Q: The target is sodium/calcium exchanger regulatory protein 1 from Doryteuthis pealeii: MAADLAGKWILESSENFDDYMKAVGVGMVMRKMANAATPTQEIKIDGDSWSIKTSTTFKTTDISFTIGQEFDETTGDGRKIKTTCKIDGNAMIQDQKGSPDSILSREVKDGKMHMILKVNDVVCTRIYKRVD

The starting binder is a nanobody, numbered sequentially: EVQLVESGGGLVQAGGSLRLFCAASGFTLSGRVVAWLRQAPGKRREWVAYITSEELPDYADSVRDRFTISRDNAKNTVSLQMNSLKPEDTAIYFCAAKRPNSGYDDLDDDNFDHWGQGTQVTVSS

Here is the predicted structure of the unmutated complex.
Amino acid sequence: MAADLAGKWILESSENFDDYMKAVGVGMVMRKMANAATPTQEIKIDGDSWSIKTSTTFKTTDISFTIGQEFDETTGDGRKIKTTCKIDGNAMIQDQKGSPDSILSREVKDGKMHMILKVNDVVCTRIYKRVD
Amino acid sequence: EVQLVESGGGLVQAGGSLRLFCAASGFTLSGRVVAWLRQAPGKRREWVAYITSEELPDYADSVRDRFTISRDNAKNTVSLQMNSLKPEDTAIYFCAAKRPNSGYDDLDDDNFDHWGQGTQVTVSS
């Protein structure tokens, strides 16, 4: 279920990521680099304690949190926000409170991680495959 | 000691070409985003091209397909090839280096820590 998110993942496909990044205020140079990137995510889960490391050739971010407990997050694009993560069925929901607010969900479906990024009316879908 | 120096400007007839060079001394351009900006008489400074640390270029719509930015990290330089020049391209052209580890407001003037003094490009009809 949500525990299936643990492991290493690499981006396979992406839809609407540039529009999502514009809506959260990412500048044009960072969008240029991010749109061309093929990030990996390494997700570690120990009970309610999670960490997610996202890596590209130009940037690595690493967040650690406890489910249900608000934490300070610095996003890959440099926003400093308050974030709370929760489990909703088989998905982990990352609720980012900023200007604007954004919601990220991660769920394993058919052996792939479906990551949905939402801000305002923009919905971005990024599908990751498991790295062997 | 620390500086960016532009060269290659001059007077050229419309339809002609120029190649601008930007050389850094006292710091390395490797790992930085480097931009060319221009300021025409009576106008605000505007970016025209940039190249990322991963060598990904981009261009303002007004110069797309006519200008080509490239970098040579071994020589610590960036160049701007300007083809099919128009009188509207007349301006002082500046080279600027984006601050390492700066925020993600990517082409705001505050995100550049080094500026050249500019080189004049004049395109006559």
């Amino acid at each position: 279920m949500a525990a299936d998110l643990a492991g290493k993942w690499i981006l396979e496909s992406s839809e609407n990521f540039d529009d999502y990044m514009k809506a959260v205020g990412v500048g044009m140079v960072m969008r240029k680099m991010a749109n061309a990137a093929t990030p990996t995510q390494e997700i570690k889960i120990d009970g309610d304690s999670w960490s997610i490391k996202t890596s590209t050739t130009f940037k690595t971010t690493d967040i650690s949190f406890t489910i249900g407990q608000e934490f300070d997050e610095t996003t890959g694009d440099g926003r400093k926000i308050k974030t709370t993560c929760k489990i909703d069925g088989n998905a982990m929901i990352q609720d980012q409170k900023g200007s604007p607010d954004s919601i990220l969900s991660r769920e394993v479906k058919d052996g792939k991680m479906h990551m949905i990024l939402k801000v305002n009316d923009v919905v971005c879908t990024r599908i990751y495959k498991r790295v062997d | 000691e620390v500086q960016l120096v532009e060269s290659g400007g001059g007077l050229v007839q419309a339809g002609g070409s120029l190649r601008l060079f930007c050389a850094a001394s006292g710091f390395t351009l490797s790992g930085r985003v480097v931009a060319w900006l221009r300021q025409a008489p009576g106008k605000r400074r505007e970016w025209v091209a940039y190249i990322t640390s991963e060598e990904l270029p981009d261009y303002a719509d007004s110069v797309r397909d006519r200008f080509t930015i490239s970098r040579d990290n071994a020589k610590n330089t960036v160049s701007l090839q300007m083809n099919s020049l128009k009188p509207e391209d007349t301006a002082i052209y500046f080279c600027a280096a984006k601050r390492p580890n700066s925020g993600y407001d990517d082409l705001d003037d505050d995100n550049f820590d080094h500026w050249g003094q500019g080189t004049q490009v004049t395109v006559s009809s």

Where does it sit?

A: On the target's helical M28, V29, M30, K32, M33 and A36, a largely hydrophobic patch bordered by G27, T57, F58, D77 and G78. The binder uses mainly CDR2 and CDR3, plus V33 in CDR1 and framework W47. Every structure and effect on binding here is computed, not measured.

Q: The binder's Y104, in CDR3, rests against target M30. What does Y104K do?

A: This variant is expected to be a weaker binder than the parent, the best design so far. It has no reliable pose, perhaps because this interface depends on the ring's contact.

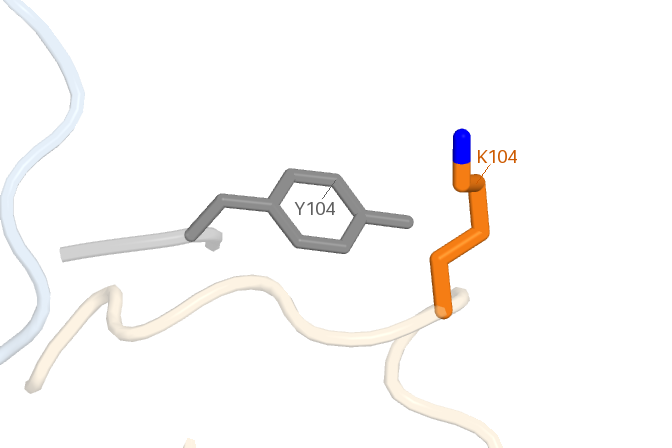
Y104K is shown with the old side chain gray and the new orange; target residues, blue in close-ups, are too distant to draw. Here and below, any dashes link polar atoms that lie close in one sampled model; the description keeps to bonds found in a majority of the models.

Q: And Y50T+E54T+D106V? In CDR2, Y50 lies against target M28 and V29, and E54 grazes T57 and F58. CDR3's D106 hydrogen-bonds to the M28 backbone.

A: A weaker binder is expected, with uncertain placement. Losing the ring or the hydrogen bond could be responsible.

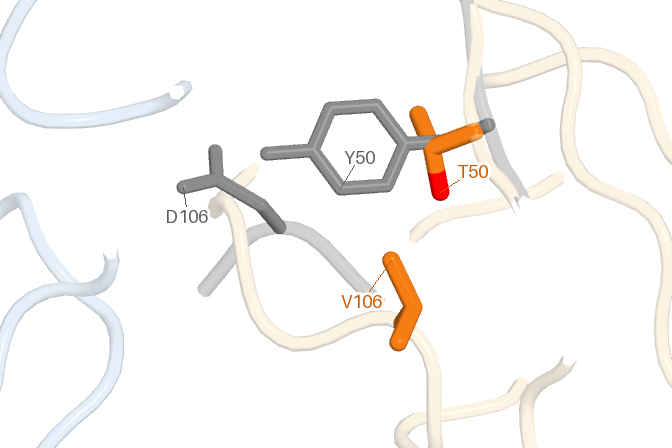
Y50T and D106V are shown, with no target residue near enough to draw.

Q: What about T52I+E54Y+L56S, all in CDR2? T52 contacts target M33, and L56 covers K32, M33 and A36.

A: It too is expected to be a weaker binder. No dependable pose emerges, though serine plausibly gives up leucine's hydrophobic cover.

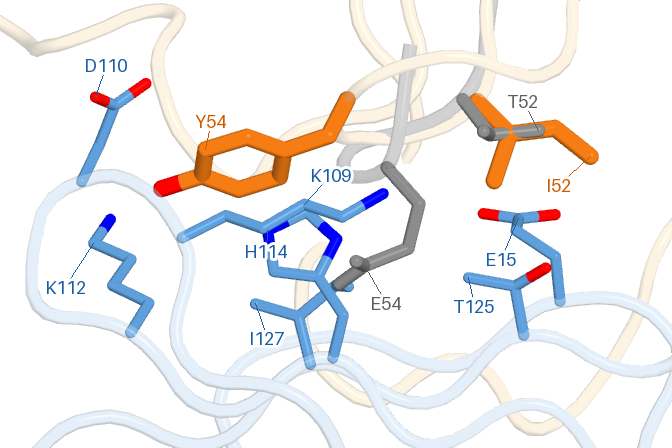
E54Y and T52I appear with target E15, K109, D110, K112, H114, T125 and I127.

Q: E54I+L56I+P57T also replaces CDR2's P57, whose backbone hydrogen-bonds to target K32. How does it fare?

A: Predicted binding is about unchanged, so the parent stays. I54 packs against target M33 and F58, I56 keeps K32 and M33 but loses A36, and T57 only brushes K32. Gains and losses may cancel.

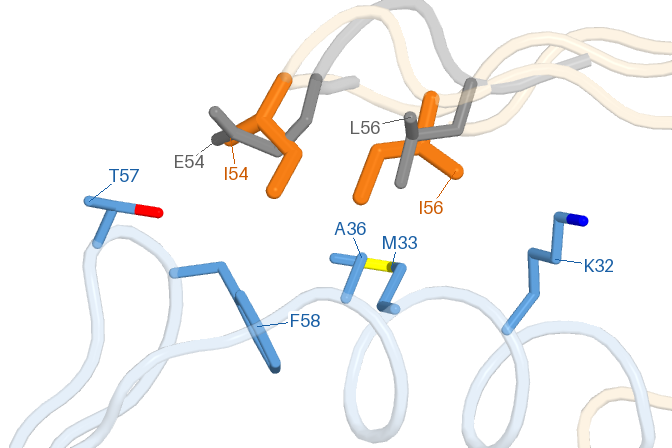
L56I and E54I appear with target K32, M33, A36, T57 and F58.

Q: What of T52W+D106W+L107N? Besides the contacts of T52 and D106, this involves CDR3's L107, which leans on target M28 and V29.

A: The expectation is a weaker binder, without a trustworthy pose. Bulky tryptophans or the lost leucine could each contribute.

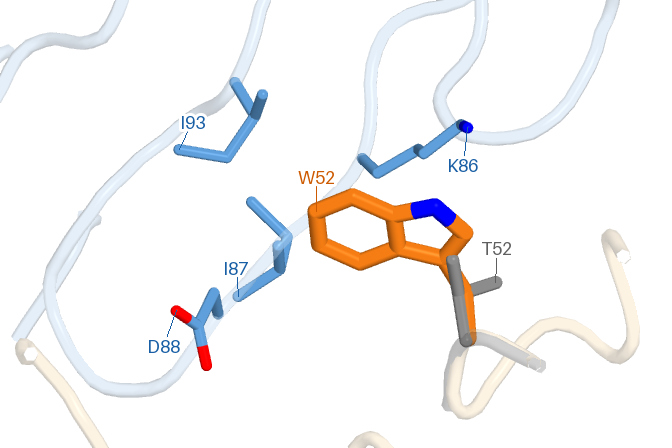
T52W appears with target K86, I87, D88 and I93.

Q: P100 in CDR3 has no steady target contact. What happens with P100L?

A: It is expected to be a stronger binder and becomes the parent. L100 nestles against target V29, M30 and M33, and binder G103 gains a backbone hydrogen bond with target G27. Leucine probably reaches hydrophobic surface that proline left uncovered.

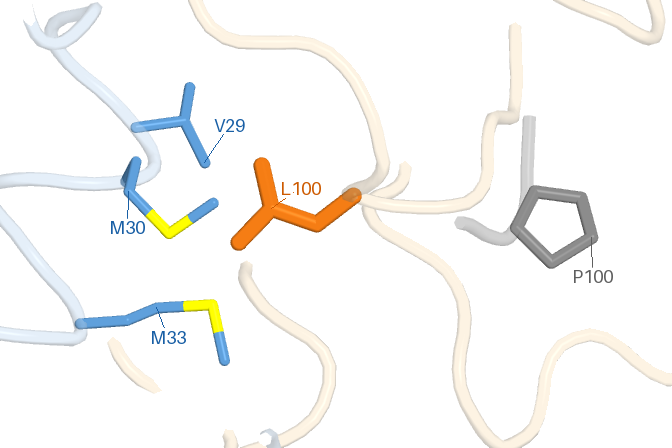
P100L appears with target V29, M30 and M33.

Q: How about L56V+P57T+D105Q? L56 and P57 contact target K32, while CDR3's D105 touches nothing consistently.

A: This is expected to be a much weaker binder. Its placement is unreliable, so contacts cannot explain why.

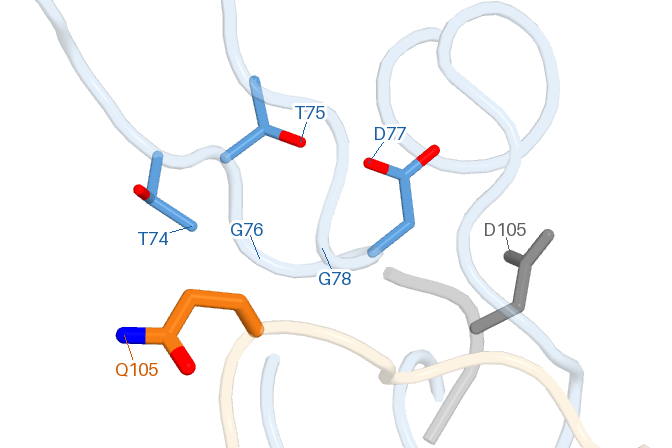
D105Q appears with target T74, T75, G76, D77 and G78.

Q: And P57D+L100Y+D106V? P57 bonds to target K32, L100 covers V29, M30 and M33, and D106 now just skims G27 and M28.

A: Again a much weaker binder is expected, with no settled pose. Tyrosine may be too large for leucine's place, but its effect is not isolated.

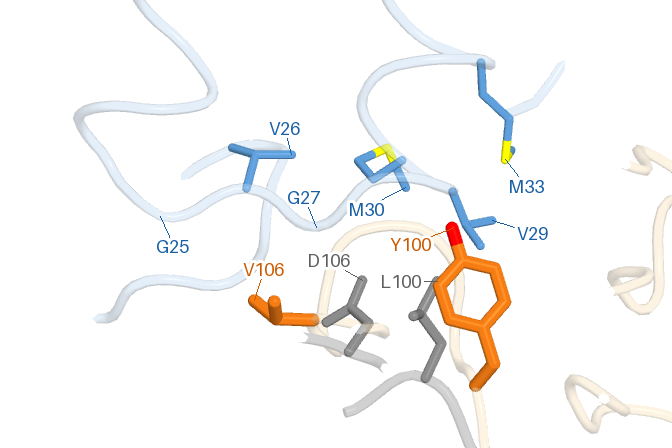
L100Y and D106V appear with target G25, V26, G27, V29, M30 and M33.

Q: What does E54I+P57T+Y104K give? E54 now lies against target M33 and F58 and hydrogen-bonds to target T57. P57 still bonds to K32, and Y104 grazes G25.

A: It is expected to be a slightly stronger binder, and is carried forward. I54 keeps M33 and F58 without the hydrogen bond, while the binder's T57 and K104 make only glancing contacts. Isoleucine may suit those nonpolar neighbours, and Y104, no longer on M30, may have become dispensable.

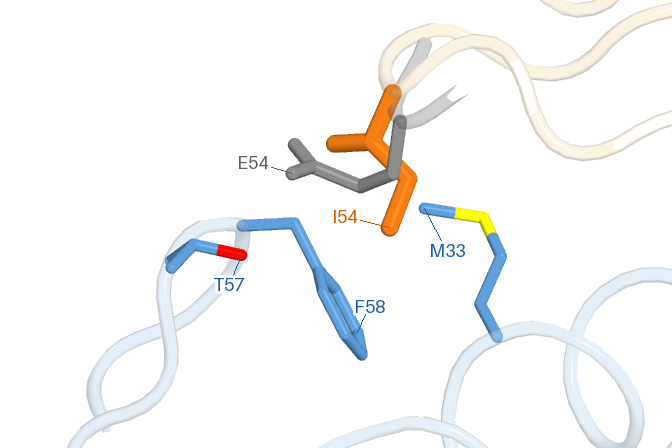
E54I appears with target M33, T57 and F58.

Q: D105 now lightly touches target G27 through M30. What about D105Q alone?

A: A much weaker binder is expected. No reliable pose results, and aspartate's faint contacts do not explain so large a loss.

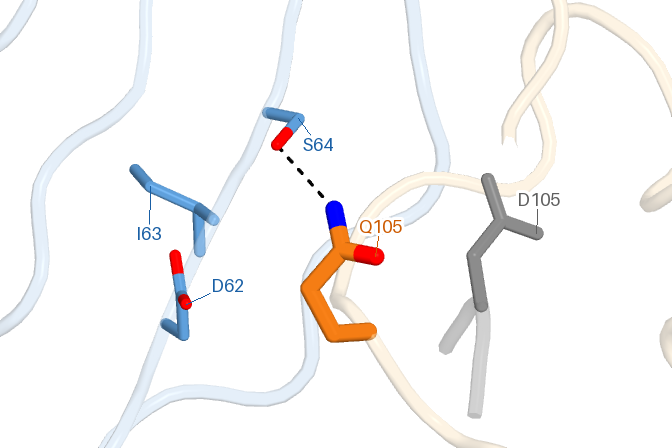
D105Q appears with target D62, I63 and S64.

Q: And L56V alone, where leucine meets target K32 and M33?

A: It is expected to bind about equally and is not kept. V56 holds only K32, while CDR3's S102 gains contact with target D77 and G78, including a hydrogen bond to the D77 backbone, possibly compensating.

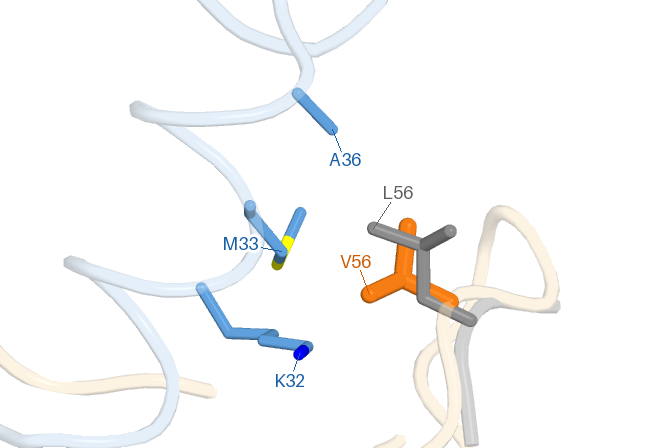
L56V appears with target K32, M33 and A36.

Q: What about that replacement within S53F+L56V+S102P? CDR2's S53 skims target M33, and S102 skims M30 and D77.

A: This variant is expected to be a stronger binder and takes over as parent. F53 presses on target M33 and F58, V56 retains K32 and M33, and P102 meets G78, though binder V33 loosens from V29. Since L56V alone was neutral, the added packing at 53 or 102 is the likelier cause.

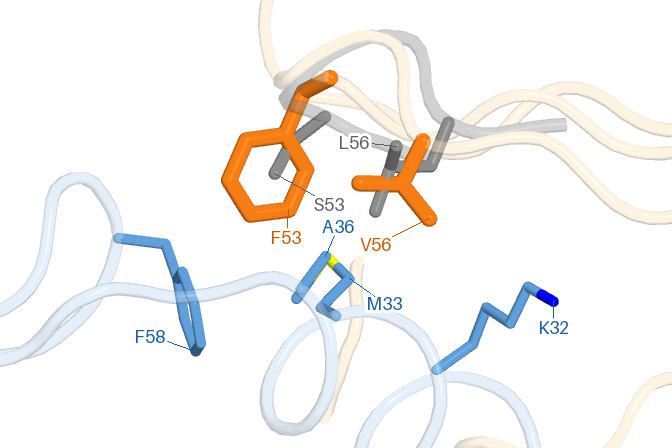
L56V and S53F appear with target K32, M33, A36 and F58.

Q: How does V33L+Y50D+L107Y compare? Binder V33 grazes target V29, Y50 contacts V29 and K32, and L107 contacts M28 and V29.

A: It is expected to be a weaker binder. L33 reaches target M28, V29 and K32, D50 forms a salt bridge with K32, and Y107 shifts to K22 and R31. But binder W47 loses M28, and V56 trades K32 and M33 for A36. The new contacts apparently do not repay the disturbed hydrophobic packing.

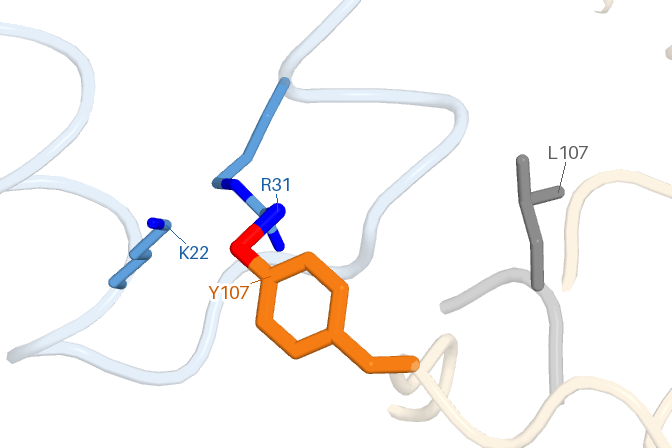
L107Y appears with target K22 and R31.

Q: And K98F+D105Q+D110E, in CDR3? The binder's K98 and D110 lack steady target contacts; D105 now sits against target G27 and hydrogen-bonds to the M30 backbone.

A: A much stronger binder is expected, and it becomes the parent. Q105 hydrogen-bonds to the target backbone at G27 and D77, packs against G27 and M30, and pairs backbone to backbone with V29. Binder V33, L100 and D106 also gain packing, while F98 and E110 make no steady contact. Glutamine's reach may help, but given its earlier losses, probably only with this parent or these accompanying replacements.

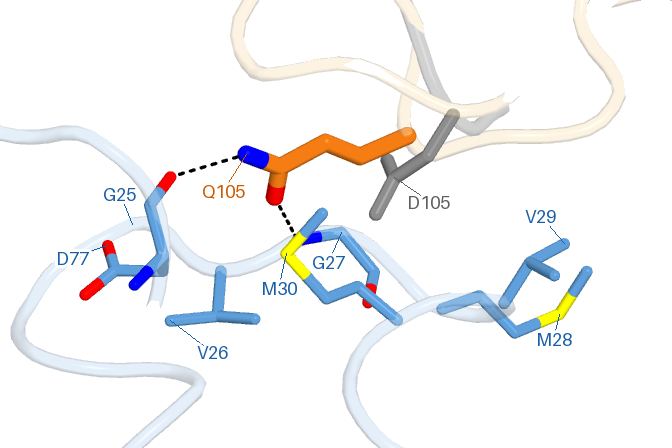
D105Q appears with target G25 through M30 and D77.

Q: Which design is best overall?

A: The one carrying S53F+E54I+L56V+P57T+K98F+P100L+S102P+Y104K+D105Q+D110E, expected to be a much stronger binder than the start: EVQLVESGGGLVQAGGSLRLFCAASGFTLSGRVVAWLRQAPGKRREWVAYITFIEVTDYADSVRDRFTISRDNAKNTVSLQMNSLKPEDTAIYFCAAFRLNPGKQDLDDENFDHWGQGTQVTVSS

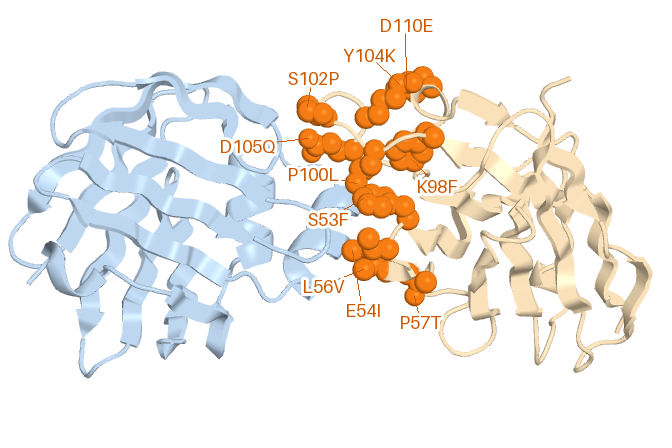
The final complex shows the target pale blue, the binder pale orange and the changed side chains as orange spheres.

Q: What does this target want from a binder?

A: The predictions favor hydrophobic cover of its helical patch: binder W47 and L107 on M28, V33 and Y50 on V29, and T52 and V56 on M33. Leucine at 100, spanning V29, M30 and M33, is the only replacement shown to help by itself. Nonpolar side chains at 53 and 54 extend the cover to target F58, and P102 meets G78.

Polar contacts complete the interface: binder D58 forms a salt bridge with target K32, while D106 and Q105 hydrogen-bond to target backbone, although glutamine is favored only in its final setting. The predictions disfavor small or polar replacements for Y50, polar ones for L107, extra bulk at 52 or 100, and removing D106, though each warning rests on combined replacements.